Editing a minibinder against a radical SAM protein

The target was a Paenibacillaceae radical SAM protein, or possibly one domain of it: MNRFRVHEVCTYSRVNGPGVRAVVWTQGCSIGCKGCFNPSTHSSEQEGIEYNPIELGRTLGKLHVDGITVSGGEPLDQAVHVYDLVRAFREVNPGTALLFTGYTIEAIKKSPEKRRTLLQFDAILAGPYIDAATEIWKGKRLVKVTDRIPESALLPERRVEVIGNEESVYMTGFPTKSVLGMVDQHR

The starting design was a 69-residue minibinder: MKVESLEELIEYLREEVEFLFEGRSLGGRRIVFYEKMDWEEIAAELREVLGDVEIIEASEEEIEERRRR

Predicted complex (target, then binder):
């Protein structure tokens, strides 16, 4: 009976996985670790936007996208809804599914619901953002559920986007070490 | 989040780049300016500080379209 709570939906992103992605950032996170904190997706003061996950999945699946990326606060805190979302997407779109989660694979295995939902994805970036082990996915472990997303497609040719106008901006994406070096030079 | 100057904006974005690189942020948080700022000045400074990034001017309507439907 829990409603699917979403922080934000993006219908076109080149910086949240391989190719062009539809992105769903879920609302809420029970993990609470400092390294995985994004205040706007974790806040108990914001309930997010309610969606029917099946209707949302079908709507996003009709877009000209190469796949769906699910992230947010913590998607597996809403595992059953994420299952419905991704299954509905895949019914109408041949693209791939990518999951970002703060749970470790070990923790996911202990929960039948989380494990079942994990199996809807082609690849999982799992674990807390405590210490970076790779250039792109900083501390997360890549788990391939299928072979549909090659590891090379997850390497950083991706860039950071800044979108805005005279009133506001926002930034998203996956910076490279080159971008990080530029930021440090202008401290 | 709300900023009063280009300097504050740049400082925030420096931190955001680090968080994105470390996987501690997923991005997408809007930074709103207390007063309107010159977009060309913003874009020029962002190119200087961030280097190889894409900077896209978009109306409020276009931003809403990109972020949610």
């Amino acid at each position: 009976m829990n409603r699917f709570r979403v922080h934000e939906v993006c219908t076109y992103s080149r910086v949240n996985g391989p190719g062009v992605r539809a992105v769903v950032w879920t609302q809420g996170c029970s993990i609470g670790c400092k390294g995985c904190f994004n205040p706007s997706t974790h806040s108990s003061e914001q309930e997010g936007i309610e969606y029917n996950p099946i209707e949302l999945g079908r709507t996003l699946g009709k877009l000209h996208v190469d796949g769906i990326t699910v992230s947010g606060g913590e998607p597996l805190d809403q595992a059953v809804h994420v299952y419905d979302l991704v299954r509905a997407f895949r019914e109408v779109n041949p693209g791939t599914a990518l999951l970002f989660t703060g749970y470790t694979i070990e923790a996911i295995k202990k929960s039948p619901e989380k494990r079942r939902t994990l199996l809807q994805f082609d690849a999982i970036l799992a674990g807390p953002y405590i210490d970076a082990a790779t250039e792109i996915w900083k501390g997360k472990r890549l788990v391939k559920v299928t072979d549909r997303i090659p590891e090379s497609a997850l390497l950083p040719e991706r860039r950071v986007e800044v979108i805005g106008n005279e009133e506001s901006v926002y930034m998203t994406g996956f910076p490279t070490k080159s971008v990080l070096g530029m930021v440090d030079q202008h401290r | 989040m709300k900023v009063e100057s280009l300097e504050e904006l740049i400082e925030y974005l420096r931190e955001e780049v680090e968080f994105l690189f470390e996987g501690r942020s997923l991005g997408g948080r809007r930074i709103v300016f207390y007063e309107k700022m010159d977009w060309e000045e913003i874009a020029a400074e962002l190119r200087e500080v961030l280097g190889d990034v894409e900077i896209i001017e978009a109306s409020e309507e276009e931003i809403e379209e990109r972020r949610r439907r």

The site centered on two target strands, V160 to N165 and S168 to G173, joined by the acidic turn E166 and E167. It also took in the strand from H7 to S13, a loop around F37, and helical residues including L56, L60 and K177.

The structures were computed, not measured, so every effect on binding is a prediction. Each step edited the best binder so far, called the reference. The first reference was the starting design, which could not be placed reliably on the target.

Step 1. E16→R + E48→F replaced glutamates in the binder's first and second helices, neither with a known target partner. Predicted affinity was lower. The variant could not be placed reliably either, so contacts offered no explanation.

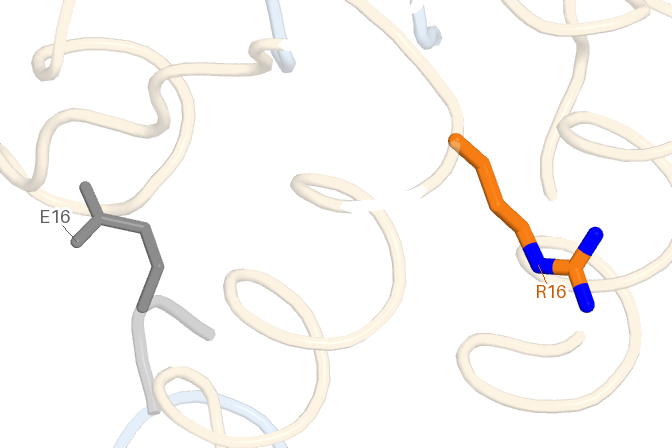
E16→R, with the old binder laid onto the new pose, the old side chain gray and the new orange; target residues, blue elsewhere, are too distant to draw. These views use one predicted model apiece and draw its polar contacts as dashes; the description keeps to bonds found in a majority of the models.

Step 2. R29→I + I31→V altered the binder's second strand, which had no established contacts. Predicted affinity increased greatly, and this became the reference. In a now well-defined complex, binder I29 and V31 formed backbone hydrogen bonds with target M171 and V169, respectively, and packed against them. Both new side chains are nonpolar and beta-branched, which probably suited pairing with this hydrophobic strand, though neither edit was tested alone.

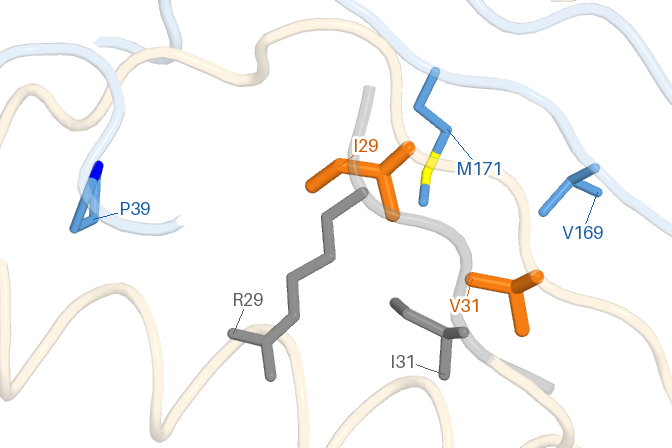
R29→I + I31→V, with target P39, V169 and M171.

Step 3. E22→K + F33→L changed a first-helix glutamate salt-bridged to target K177 and a second-strand phenylalanine lying against target E167, S168 and V169. The variant was predicted to bind far worse. It had no dependable placement. Putting one lysine beside another may have caused repulsion, but that could not be separated from the loss of the ring.

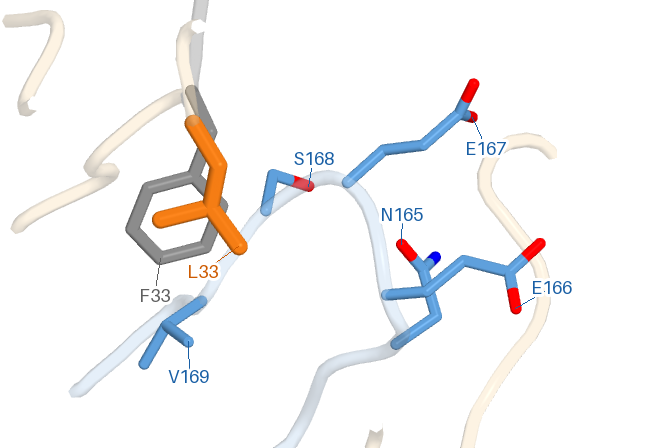
F33→L, with target residues N165 through V169.

Step 4. In E54→Q + R66→H, the third-strand glutamate had made a salt bridge to target R14 and backbone bonds to V160 and V162. The third-helix arginine had hydrogen-bonded to target T11 and Y12 and rested against C10, I163 and Y170. Predicted affinity decreased sharply. The pose became uncertain, and disturbing either well-connected position could have been responsible.

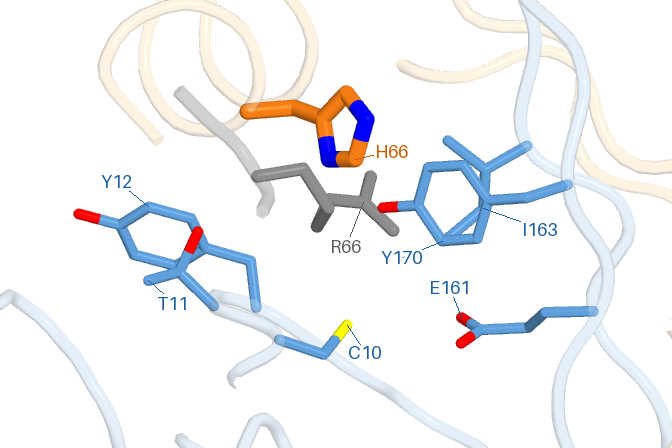
R66→H, with target C10, T11, Y12, I163 and Y170.

Step 5. R30→Y + V32→P + R66→Q replaced two second-strand residues touching target S168, plus the arginine beside target T11 and Y12. Predicted affinity was about the same, and the reference stayed. Binder Y30 lay against target S168 and Y170, P32 made only glancing contact, and Q66 kept most of the arginine's interactions. Position 66 therefore seemed not to need a positive charge.

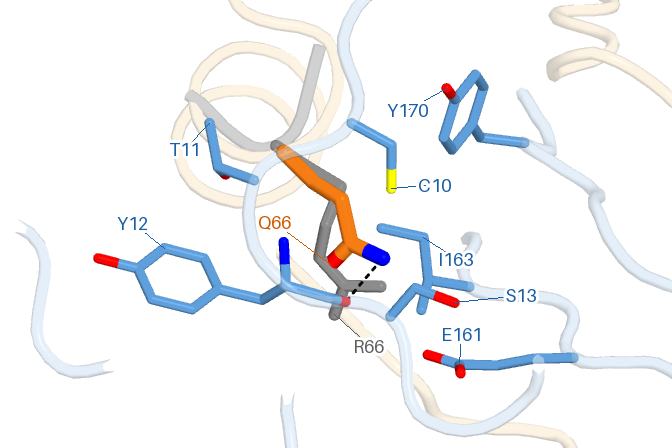
R66→Q, with target C10, T11, Y12, I163 and Y170.

Step 6. R14→F + L50→I changed a first-helix arginine that grazed target V183 and a second-helix leucine that brushed target V160, V162, M171 and V179. The pair was expected to hurt binding badly. No reliable complex emerged, a loss that such faint contacts did not explain.

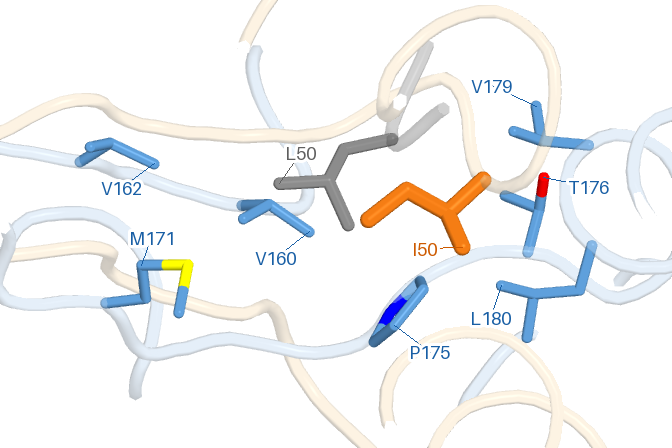
L50→I laid onto the earlier pose, with target V160, V162, M171 and V179.

Step 7. E60→Y + R67→Y put two tyrosines in the binder's third helix. The glutamate had hydrogen-bonded to target N165 and S168, close to the like-charged E167, while the arginine had formed a salt bridge with target E8. Predicted affinity hardly changed, and neither edit was kept. Binder Y67 packed against target E8, C10, I163 and Y170, whereas Y60 scarcely reached target N165. New packing may have offset the lost polar bonds.

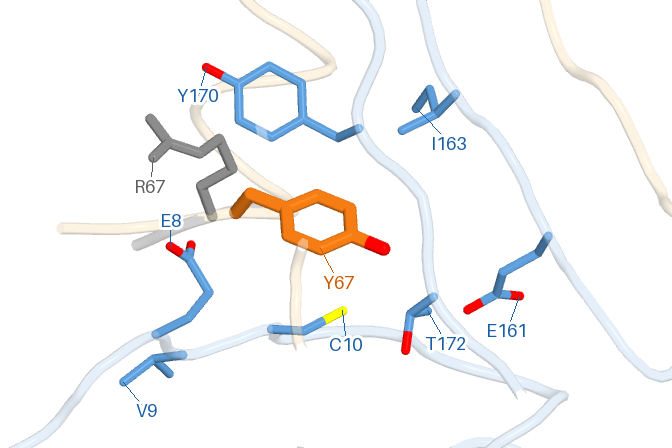
R67→Y, with target E8, C10, I163 and Y170.

Step 8. E16→L + G27→P replaced a first-helix glutamate lacking a consistent partner and a loop glycine that skimmed target H7, E8, W25 and T172. Predicted affinity was higher, and both edits entered the reference. Binder L16 met target F37, and P27 settled against target H7 and W25. Nonpolar contact with these rings, and perhaps a stiffer loop, could account for the joint gain.

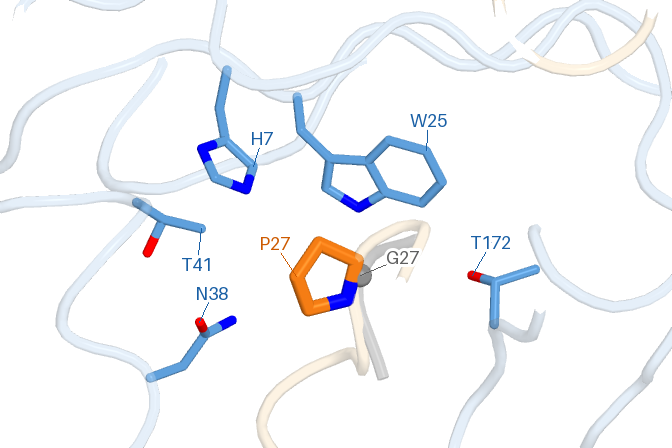
G27→P, with target H7, W25 and T172.

Step 9. E65→N + R67→Y altered two third-helix residues, one hydrogen-bonded through its backbone to target T11 and the other salt-bridged to target E8. This design was predicted to bind worse. Binder N65 retained its bond, while Y67 lost the salt bridge and lay against target C10, I163 and Y170. Elsewhere, binder D52 lost its backbone pairing with target V160. Since Y67 had been tolerated in step 7, the accompanying edit or the changed reference may have mattered.

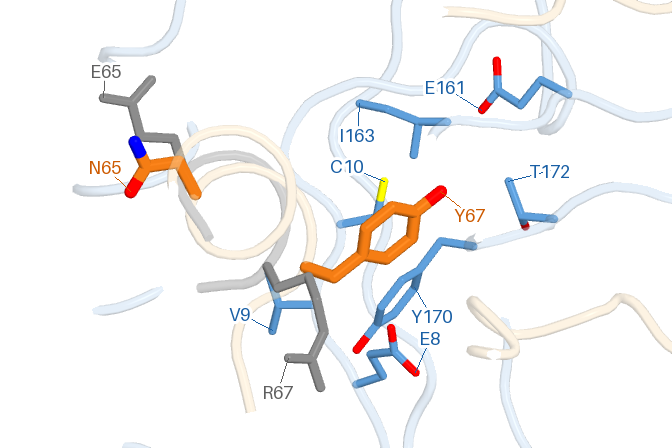
E65→N + R67→Y, with target E8, C10, I163 and Y170.

Step 10. R30→Y + R66→Q + R68→F replaced three arginines. The first had hydrogen-bonded to target S168, the second to target T11 and Y12, and the third, in the binder's tail, had only grazed target V9 and T11. Predicted affinity increased, and all three edits were carried forward. Binder F68 nestled among target V9, T11, Y51, L56, T59 and L60, Y30 covered target S168 and Y170, and Q66 kept its backbone bond to target T11. Filling that largely nonpolar patch with a ring plausibly contributed, as the other two edits brought no gain in step 5, although V32→P clouded that comparison.

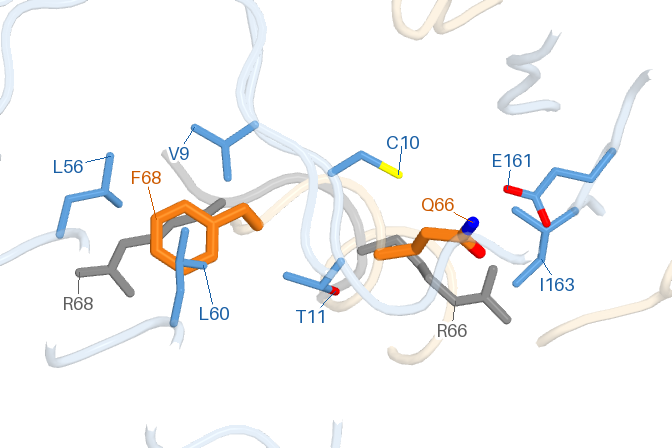
R66→Q + R68→F, with target V9, C10, T11, L56 and L60.

Step 11. E22→G + E35→N removed two acidic side chains, one by now only brushing target K34 and Y129, the other in a loop near target E166. Predicted affinity was much lower. The binder's placement became unreliable. Those sparse contacts gave no clear reason, though glycine may have destabilized the first helix.

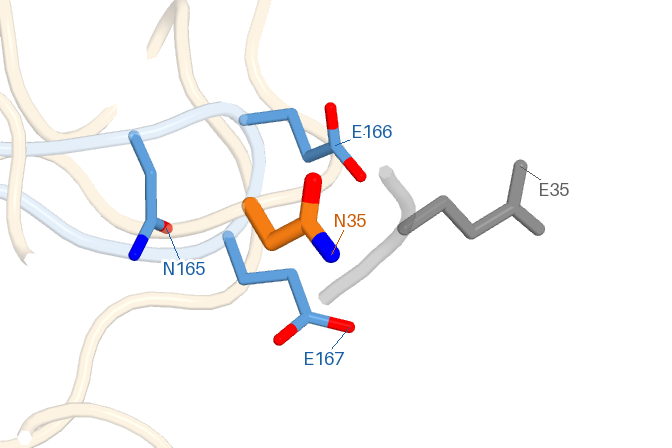
E35→N laid onto the earlier pose, with target N165, E166 and E167.

Step 12. F21→P + A58→L changed a first-helix ring resting on target K177 and a loop alanine that touched target I163 and hydrogen-bonded to G164 and N165. Binding was predicted to be similar, so the reference stood. Binder P21 had no lasting contact, while L58 preserved the alanine's interactions, probably because those hydrogen bonds used its backbone.

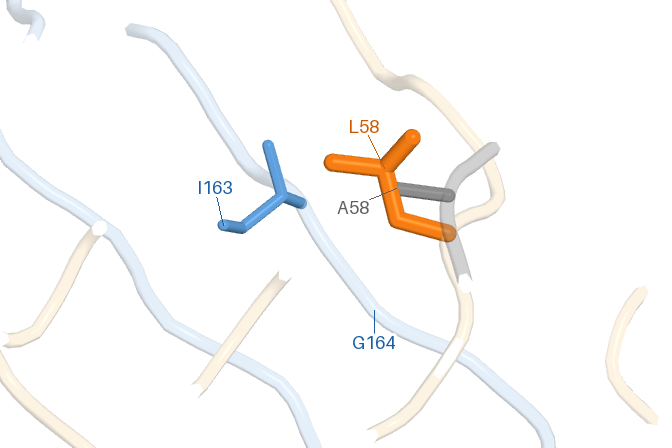
A58→L, with target I163 and G164.

Step 13. F19→W + F21→A + E54→I replaced first-helix rings that grazed target K34 and leaned on target K177, respectively, and the glutamate paired with target V160 and V162. Predicted affinity decreased. Binder W19 reached target F37 and I54 kept the backbone pairing, but A21 made no regular contact. Binder D52, V53 and I55 also lost packing against target R159, E161 and V162, suggesting a looser fit along that strand.

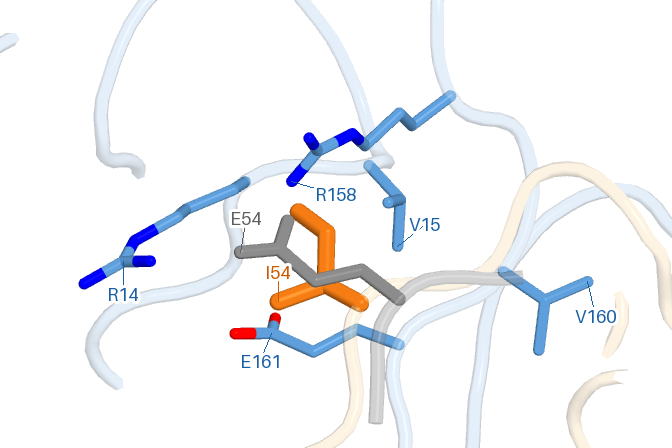
E54→I, with target R14, R158, V160 and E161.

Step 14. W39→Y + I63→F altered a second-helix tryptophan against target G164 and N165 and a third-helix isoleucine against target I163 and G164. Together they were expected to hurt binding greatly. Binder Y39 kept the same partners and F63 additionally reached target S168, V169 and Y170, but the binder shifted, and its first helix lost contacts with target P175 and K177. Changing side-chain sizes around the target's turn may have unseated it.

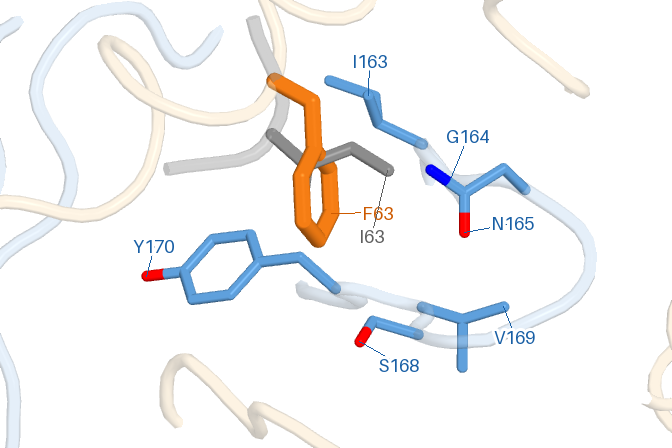
I63→F, with target I163, G164, S168, V169 and Y170.

Step 15. Y12→L + E60→L + E65→I changed a first-helix tyrosine that skimmed target P39 and third-helix glutamates hydrogen-bonded to target S168 and T11, respectively. The variant was predicted to bind much worse. With no trustworthy pose, the cause remained unclear. Any relief of repulsion between binder E60 and target E167 was apparently outweighed.

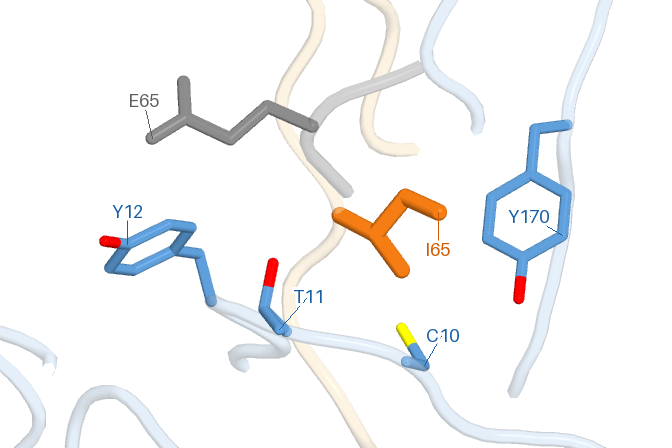
E65→I laid onto the earlier pose, with target C10, T11, Y12 and Y170.

Step 16. R24→I + F33→L replaced a loop arginine lying on target F37 and the phenylalanine against target E167 and S168. Predicted affinity was essentially unchanged, and the edits were not adopted. Binder I24 touched target F37 and P175, while L33 kept the backbone bond to target E167. Leucine's tolerance here suggested that E22→K was the costlier edit in step 3, although the backgrounds differed.

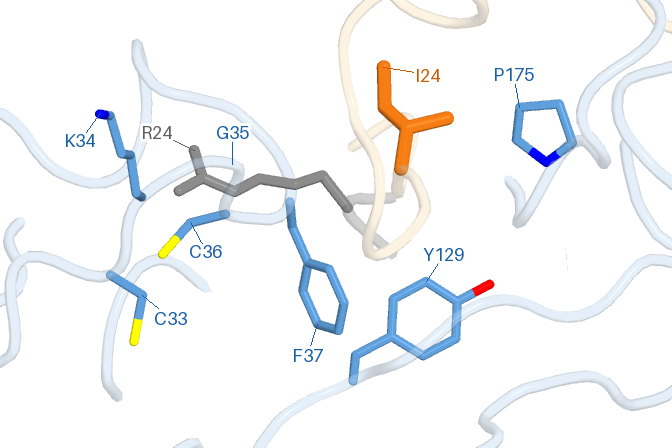
R24→I, with target C36, F37 and P175.

Step 17. Y12→D + M37→W changed the tyrosine lightly touching target P39 and a loop methionine whose backbone paired with target E166. Predicted affinity was far lower. No convincing complex was obtained, so the explanation was speculative: the new charge or the bulky ring may have disturbed the binder's own fold.

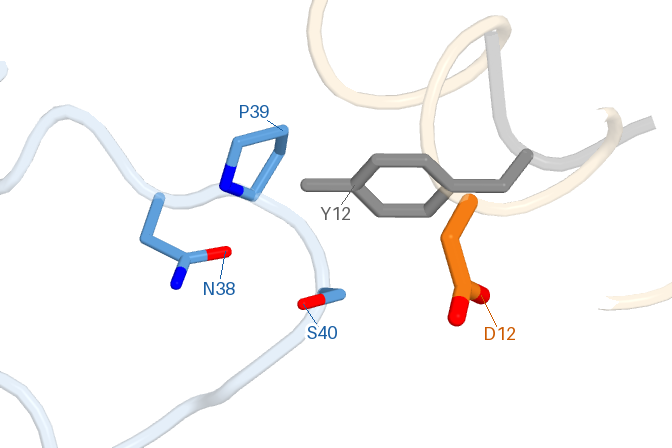
Y12→D laid onto the earlier pose, with target N38, P39 and S40.

The best design overall came from step 10 and carried E16→L + G27→P + R29→I + R30→Y + I31→V + R66→Q + R68→F. It had a confidently modeled interface and far higher predicted affinity than the start.

Its sequence was: MKVESLEELIEYLRELVEFLFEGRSLPGIYVVFYEKMDWEEIAAELREVLGDVEIIEASEEEIEEQRFR

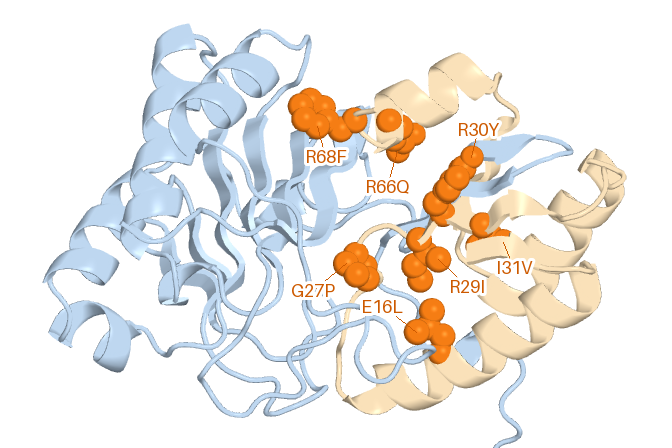
The final complex, with the target pale blue, the binder pale orange and side chains differing from the start as orange spheres.

The predictions favored a binder that paired its backbone with both central target strands. Binder I29, V31 and F33 bonded to target M171, V169 and E167, while binder D52, E54, I56 and A58 followed target R159 through N165. Nonpolar, beta-branched residues at 29 and 31, introduced together, gave the largest predicted gain.

Around that core, the favored binder had proline at 27 against target H7 and W25, tyrosine at 30 against target Y170, and phenylalanine at 68 in the patch formed by target V9, Y51, L56 and L60. Position 66 held target T11 through its backbone with either arginine or glutamine. Leucine at 16 arrived with the proline, though its contact did not persist in the final model.

The predictions disfavored combinations that resized binder W39 and I63 beside the target's turn, or that replaced binder Y12, E22, E54 or E65, although none of these edits was tested alone. Additional contacts were no guarantee of higher predicted affinity, and residues that hardly touched the target were not always safe to change.